Designing a nanobody against a bacterial cupin domain protein

The target, a bacterial cupin domain protein: MPIIQGPNANVPTAEFAHWGLATFKTGMRNVTRAHFHDCDEFVFMISGVMVMRSEGVEYTLRKGDVLVTRMGDEHEILEILEDTTYFWLETELRGRKRTGHLHRGEDD

The starting nanobody, numbered sequentially along its chain: EVQLVESGGGLVQAGESLRLSCAASGSTSSILVMGWYRQPPGKQREGVAAIITEDFTVYAESVKGRFAISKANAKNTVYLQMNSLRPEDTAVYYCKVADTRSEYWGQGTQVTVSS

Modelled complex:
Amino acid sequence: MPIIQGPNANVPTAEFAHWGLATFKTGMRNVTRAHFHDCDEFVFMISGVMVMRSEGVEYTLRKGDVLVTRMGDEHEILEILEDTTYFWLETELRGRKRTGHLHRGEDD
Amino acid sequence: EVQLVESGGGLVQAGESLRLSCAASGSTSSILVMGWYRQPPGKQREGVAAIITEDFTVYAESVKGRFAISKANAKNTVYLQMNSLRPEDTAVYYCKVADTRSEYWGQGTQVTVSS
Repeated sequence: MPIIQGPNANVPTAEFAHWGLATFKTGMRNVTRAHFHDCDEFVFMISGVMVMRSEGVEYTLRKGDVLVTRMGDEHEILEILEDTTYFWLETELRGRKRTGHLHRGEDD
Repeated sequence: EVQLVESGGGLVQAGESLRLSCAASGSTSSILVMGWYRQPPGKQREGVAAIITEDFTVYAESVKGRFAISKANAKNTVYLQMNSLRPEDTAVYYCKVADTRSEYWGQGTQVTVSS
């Protein structure tokens, strides 16, 4: 089951800080290295098909799917099966200062 | 290039409502996401709401149930209906829109809610 969602109950919320878009072309593989954030992140599939791994579980995401990764969850984009655009949203750091992709053993 | 014009801000009393508008012009055909941020006095800018489609909206917890985001696709305009306003909602409100290549920001509109 991809992930989520009904209209409002769907996305656990806190105050959020940033959102944006990301795009990737069909055939790209290992698009990101495995990483985590100091915040929660939500990936909202606008178009395309991609495979993500989060905390060791693989998800195939399609238009309308939402993947939620919690603060500290290790995740990565494994493969782009169809040209993909998604909206992403990251919650406030809540006093933490590290933004972006963090890697275990490198940013401690 | 996309230009954004916000309007609808002002001074109101607690409990009242305002509706913000943000009209996009220029190369608008590929805009995919529209939304709002705010910067309260002395605080960092924070997200308020964003809309991808009628079925995909997000809200900050502090405004959920009181604010409603909507858009008029034919006008490339996003709205923020702000109900039950509180002094804590006082901020400069910024429109943000994005396409696959760039993000665009409005100049901001002041909302002041007095007790």

All structures and effects described here come from a structural model and remain predictions, untested by experiment.

1. The Ala50Met substitution is predicted to be neutral with respect to affinity. In the binder's CDR2, alanine contacts the target's Phe87, and the longer methionine also reaches Phe16 and Trp19. However, the binder's framework Tyr37 loses its packing and backbone hydrogen bond with Trp19, which may offset the gain. The starting design remains the baseline.

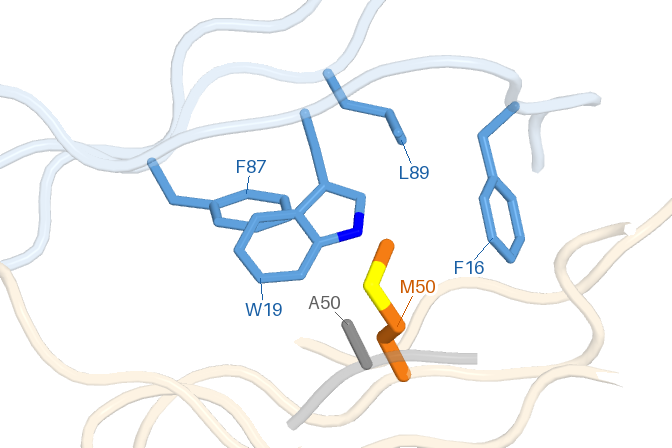
Ala50Met near target Phe16, Trp19 and Phe87, with the old side chain gray, the new one orange and target residues blue. The close-ups each come from a single predicted structure, whose polar contacts are dashed; a bond that most other predictions lack is treated as absent in the text.

2. The Val33Leu + Glu103Thr variant is predicted to bind worse. In CDR1, leucine keeps valine's contacts with target Trp19, Leu21 and Phe87 and adds Gly20. In CDR3, threonine gives up glutamate's marginal contact with Trp19 and Gly20. These contacts do not clearly explain the decline, and neither substitution is kept.

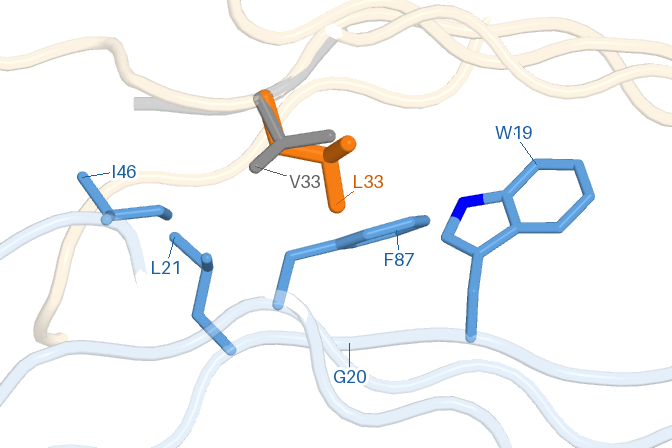
Val33Leu beside target Trp19, Gly20, Leu21 and Phe87.

3. Ile52Val + Thr57Ile: a better binder, by prediction. Both positions lie in CDR2. Valine retains isoleucine's packing against target Ile46 and Phe87 and adds Phe44, while the binder's Phe56 gains target Val11 and Phe87. Residue 57 has no stable target contact before or after. The smaller valine may fit this hydrophobic surface more easily, but the two effects cannot be separated. Both substitutions enter the baseline.

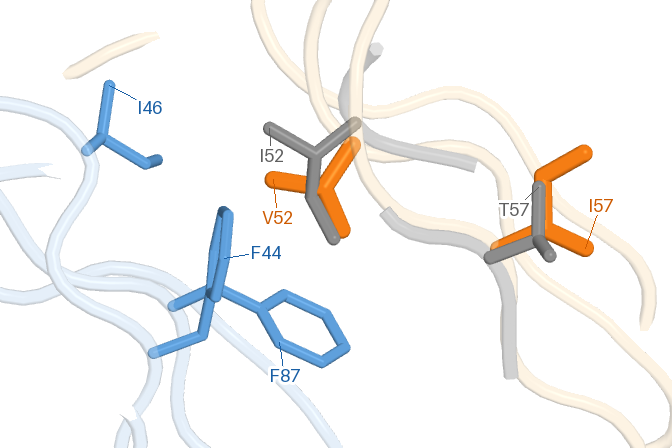
Ile52Val + Thr57Ile with target Phe44, Ile46 and Phe87.

4. The Gly35Glu + Asp99Arg pair is expected to reduce affinity sharply. In the baseline, Gly35 of CDR1 grazes target Trp19, and Asp99 of CDR3 grazes Leu21. The variant cannot be placed reliably on the target. Long, charged side chains beside these nonpolar residues are a plausible cause, though either substitution could be responsible.

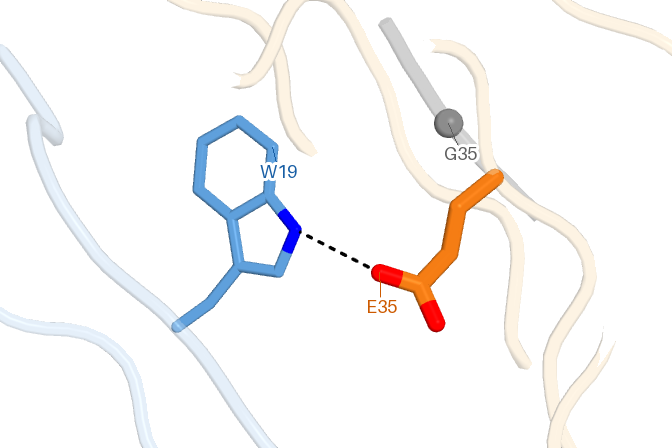
Gly35Glu next to target Trp19.

5. The Leu32Gly + Thr53Val variant binds worse in the model. Leu32 of CDR1 rests against target Leu21, a hydrophobic contact that glycine, lacking a side chain, all but loses. Residue 53 of CDR2 only brushes target Ile46 in either form. The binder's Tyr37 also loses a hydrogen bond to Trp19. The baseline stands.

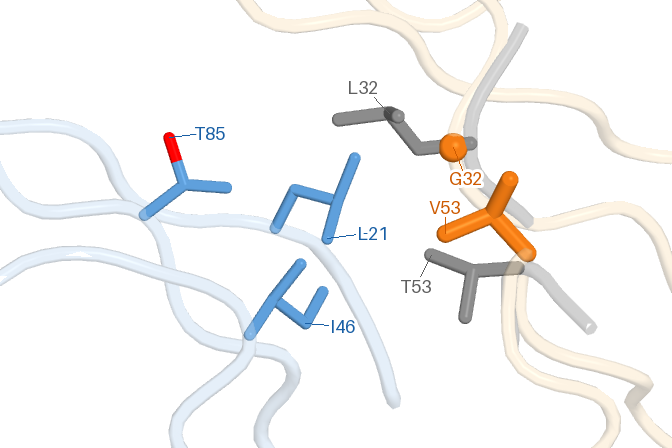
Leu32Gly + Thr53Val with target Leu21, Ile46 and Thr85.

6. Val52Leu + Lys96His: a much worse predicted binder. Val52 sits against target Phe44, Ile46 and Phe87, while Lys96 of CDR3 lies along Trp19 and hydrogen bonds to its backbone. No dependable binding geometry emerges for the variant. Leucine branches farther from the backbone than valine, and histidine lacks lysine's reach, so either could disturb the fit.

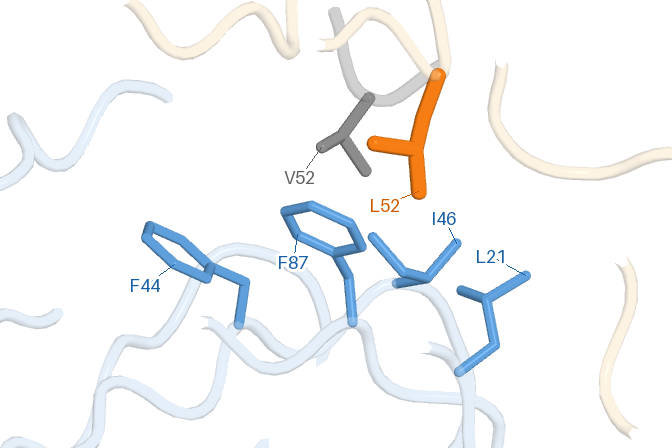
Val52Leu among target Leu21, Phe44, Ile46 and Phe87.

7. The Thr53Ile + Asp99Leu pair lowers predicted affinity. Isoleucine loses threonine's slight contact with target Ile46, and leucine, like aspartate, only skims Leu21. The binder's Phe56 shifts from target Val11 and Phe87 toward Gly64. Neither new side chain finds firm packing, so the added hydrophobicity apparently goes unused.

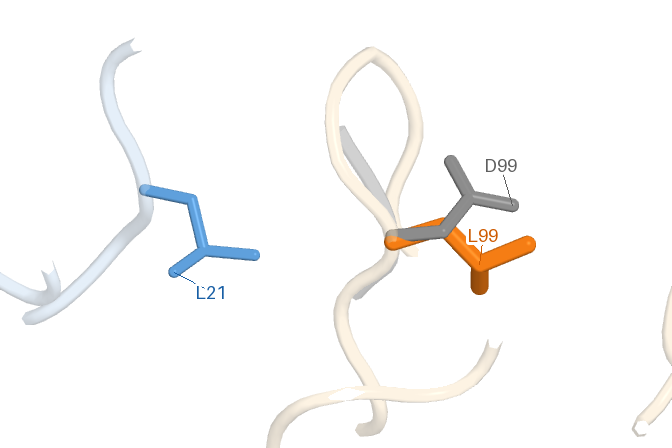
Asp99Leu near target Leu21.

8. The Asp55Leu variant is predicted to bind better. Aspartate at this CDR2 position makes only glancing contact with target Lys63, whereas leucine packs against both Lys63 and Ile46. The binder's Phe56 moves from target Val11 and Phe87 to Met45 and Gly64, and target Phe44 exchanges the binder's Val52 for Val58.

An acid near a lysine may look favorable, but much of lysine's side chain is hydrocarbon. Leucine probably benefits by covering that stretch together with Ile46. This single substitution joins the baseline.

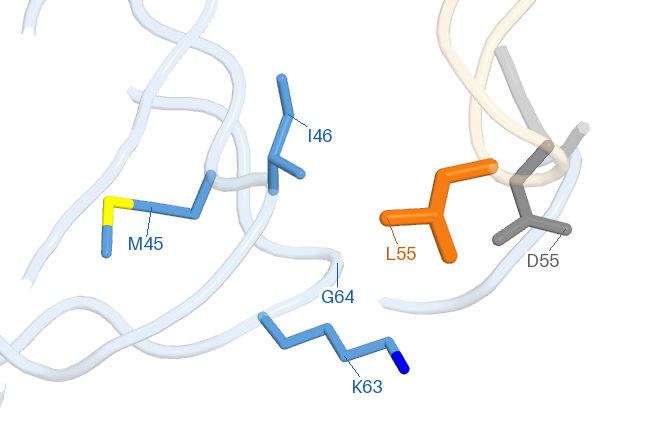
Asp55Leu with target Met45, Ile46, Lys63 and Gly64.

9. Val33Phe + Thr100Asn: a far worse binder in the model. Val33 nestles among target Trp19, Leu21 and Phe87, and Thr100 of CDR3 contacts Thr23. The model finds no convincing complex for the variant. Crowding at position 33 would fit both this result and the leucine in trial 2, although each comes with a second substitution.

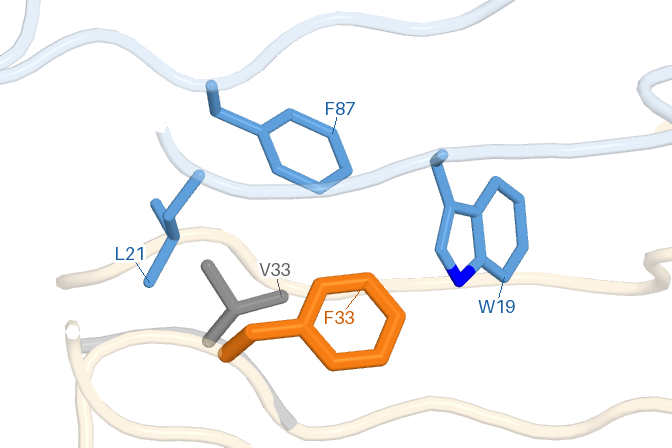
Val33Phe among target Trp19, Leu21 and Phe87.

10. The Leu32Asp + Leu55Ala pair is expected to weaken binding. Aspartate keeps little of leucine's contact with target Leu21. Alanine is too short to span target Ile46 and Lys63, and merely brushes Pro7. The binder's Thr53 and Phe56 also lose Ile46 and Met45, respectively. Reduced hydrophobic packing in both loops is the likely cost.

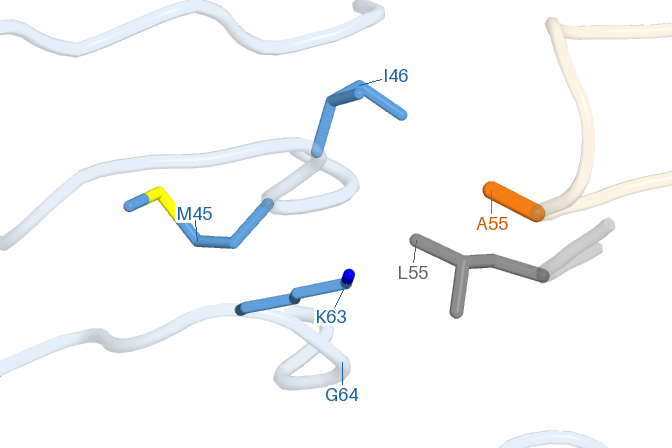
Leu55Ala with target Met45, Ile46, Lys63 and Gly64.

11. The Leu55Arg + Phe56Glu variant is predicted to bind far worse. In the baseline, Leu55 covers target Ile46 and Lys63, and Phe56 lies against Phe44, Met45, Gly64 and Val66. Arginine retains only faint contact with target Gln5 and Lys63, and glutamate with Gln5 and Phe44. Charged groups seem poorly suited to this largely nonpolar patch, and arginine may also repel Lys63.

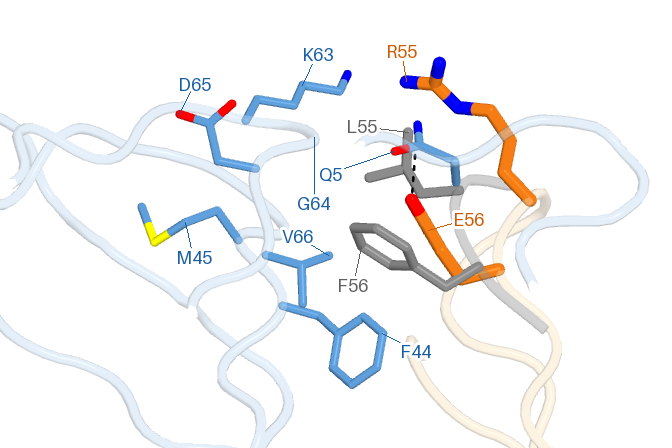
Leu55Arg + Phe56Glu near target Gln5, Phe44, Met45, Lys63, Gly64 and Val66.

12. Leu32Tyr + Leu55Val: a worse binder, as modelled. Tyrosine hardly engages target Leu21 despite its size. Valine makes no lasting target contact where leucine reached Ile46 and Lys63, and the binder's Thr53 also leaves Ile46. The pair suggests that shape and reach matter as well as hydrophobicity.

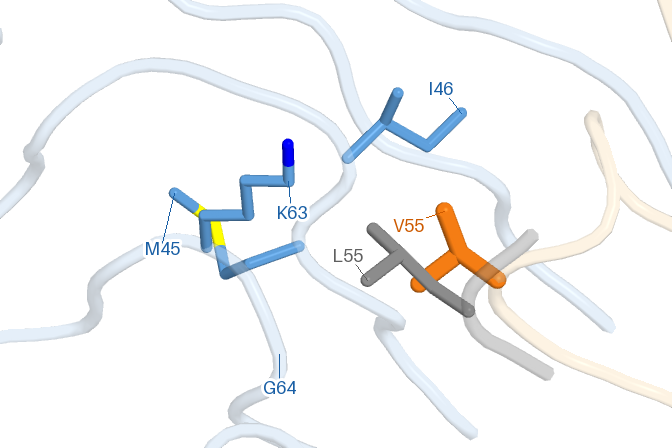
Leu55Val with target Met45, Ile46, Lys63 and Gly64.

13. The Val52Phe substitution greatly reduces predicted affinity. Valine now contacts target Ile46 and Phe87; phenylalanine keeps Phe87 but trades Ile46 for Phe44. With no other substitution present, the loss belongs to position 52. The ring is probably too bulky to sit where valine does, even with aromatic neighbors.

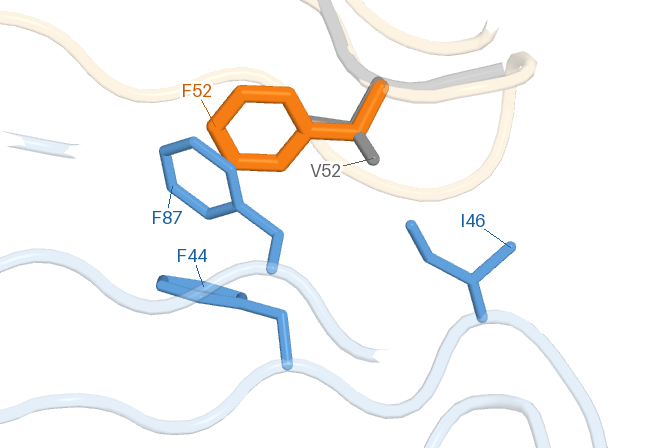
Val52Phe against target Phe44, Ile46 and Phe87.

14. The Ala50Val + Leu55Tyr variant is expected to bind worse. Valine adds target Phe87 to alanine's contact with Trp19. Tyrosine lies against target Lys63 and hydrogen bonds to it, but gives up Ile46. The binder's Phe56 loses Met45, and its framework Glu61 loses a backbone hydrogen bond with target Ala14. The new interactions apparently do not repay these losses.

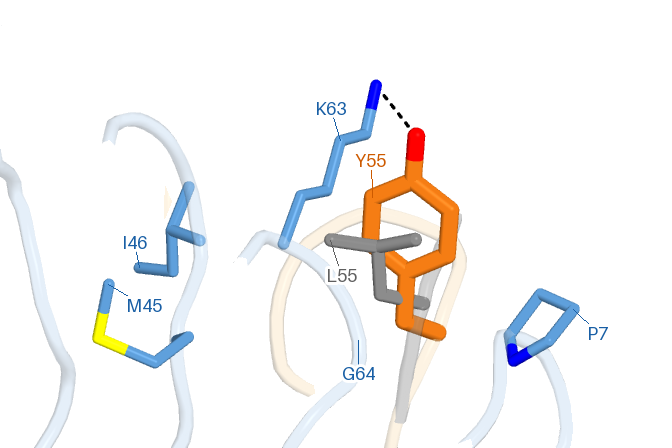
Leu55Tyr with target Pro7, Met45, Ile46, Lys63 and Gly64.

15. Thr53Ser + Leu55His: weaker predicted binding. Serine preserves threonine's contact with target Ile46. Histidine keeps Lys63 but not Ile46, and the binder's Phe56 again loses target Met45. The contacts point toward position 55, where Lys63 alone seems an insufficient partner, but a contribution from serine cannot be excluded.

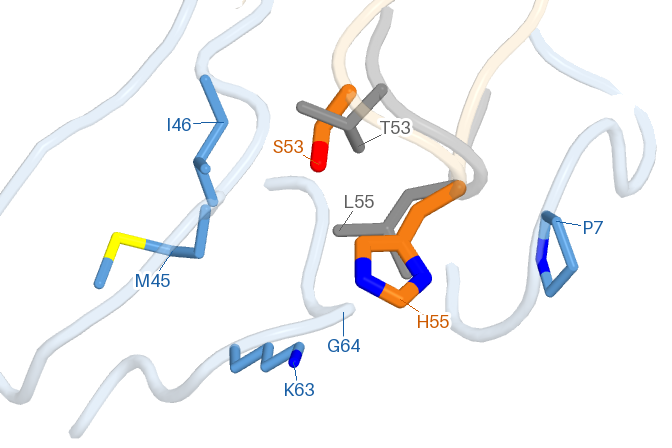
Thr53Ser + Leu55His near target Met45, Ile46, Lys63 and Gly64.

16. The Val52Met substitution causes a large drop in computed affinity. Like phenylalanine, methionine contacts target Phe44 and Phe87 in place of Ile46 and Phe87. The binder's Thr53 loses Ile46 as well. Even a flexible hydrophobic chain seems unable to stand in for a compact one that branches at the beta carbon.

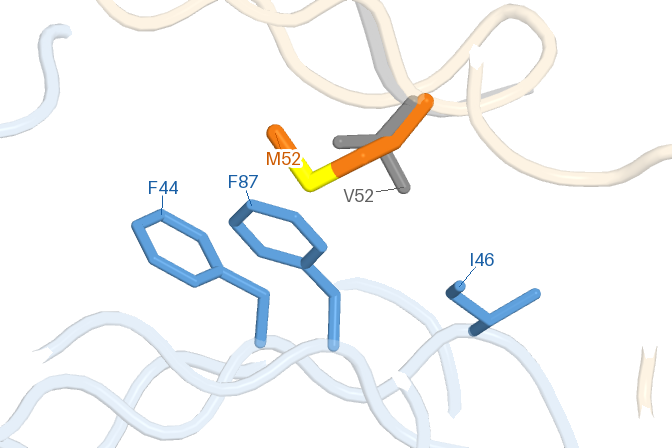
Val52Met against target Phe44, Ile46 and Phe87.

17. The Val52Pro variant is predicted to bind much worse. Proline keeps target Phe87 but loses Ile46, and the binder's Leu55 loses Ile46 too. Small size is therefore not enough. Proline constrains the backbone and lacks an amide hydrogen, which may distort CDR2. The baseline is unchanged.

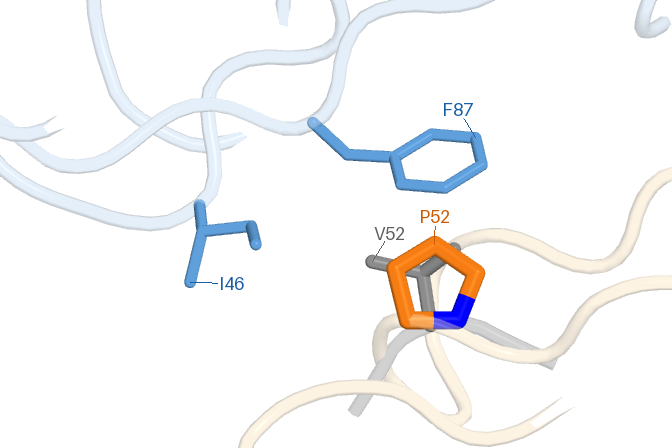
Val52Pro with target Ile46 and Phe87.

The best design is the baseline from trial 8, carrying Ile52Val + Asp55Leu + Thr57Ile. It is predicted to bind far better than the starting nanobody, with moderate confidence in the modelled interface.

Its sequence: EVQLVESGGGLVQAGESLRLSCAASGSTSSILVMGWYRQPPGKQREGVAAIVTELFIVYAESVKGRFAISKANAKNTVYLQMNSLRPEDTAVYYCKVADTRSEYWGQGTQVTVSS

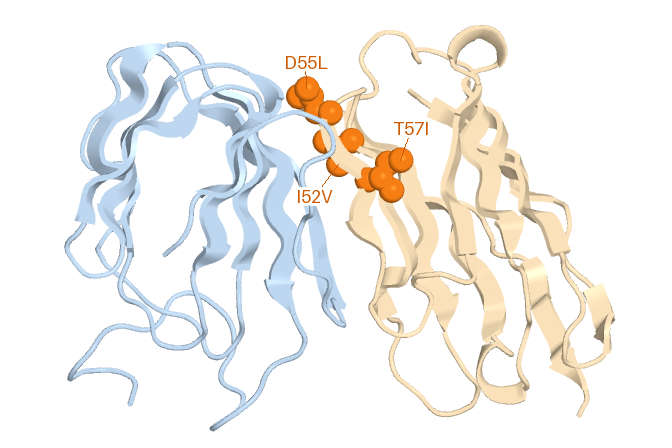
The final complex, with the target pale blue, the binder pale orange and side chains that differ from the start as orange spheres.

Against this target, the predictions favor closely fitted hydrophobic side chains, especially around its Ile46. Binder position 52 prefers a beta-branched residue that contacts both Ile46 and Phe87, with valine in the best design; phenylalanine, methionine and proline are each very costly. Position 55 favors leucine, the only residue tried there that bridges Ile46 and Lys63. Beside it, the binder's Phe56 supplies an aromatic ring for target Phe44, Met45, Gly64 and Val66.

The target's Trp19 and Leu21 anchor another part of the interface. Here the predictions favor keeping the binder's Leu32, compact Val33 and long Lys96, although these are only varied alongside other substitutions. The binder's Tyr37 hydrogen bonds to Trp19, and its framework Gly47, Glu61 and Ser62 hydrogen bond to the target loop from Ala14 to Phe16. The changes to avoid, on these predictions, are added bulk at positions 33 and 52, new charges against the nonpolar patches, and contacts gained at the expense of target Ile46.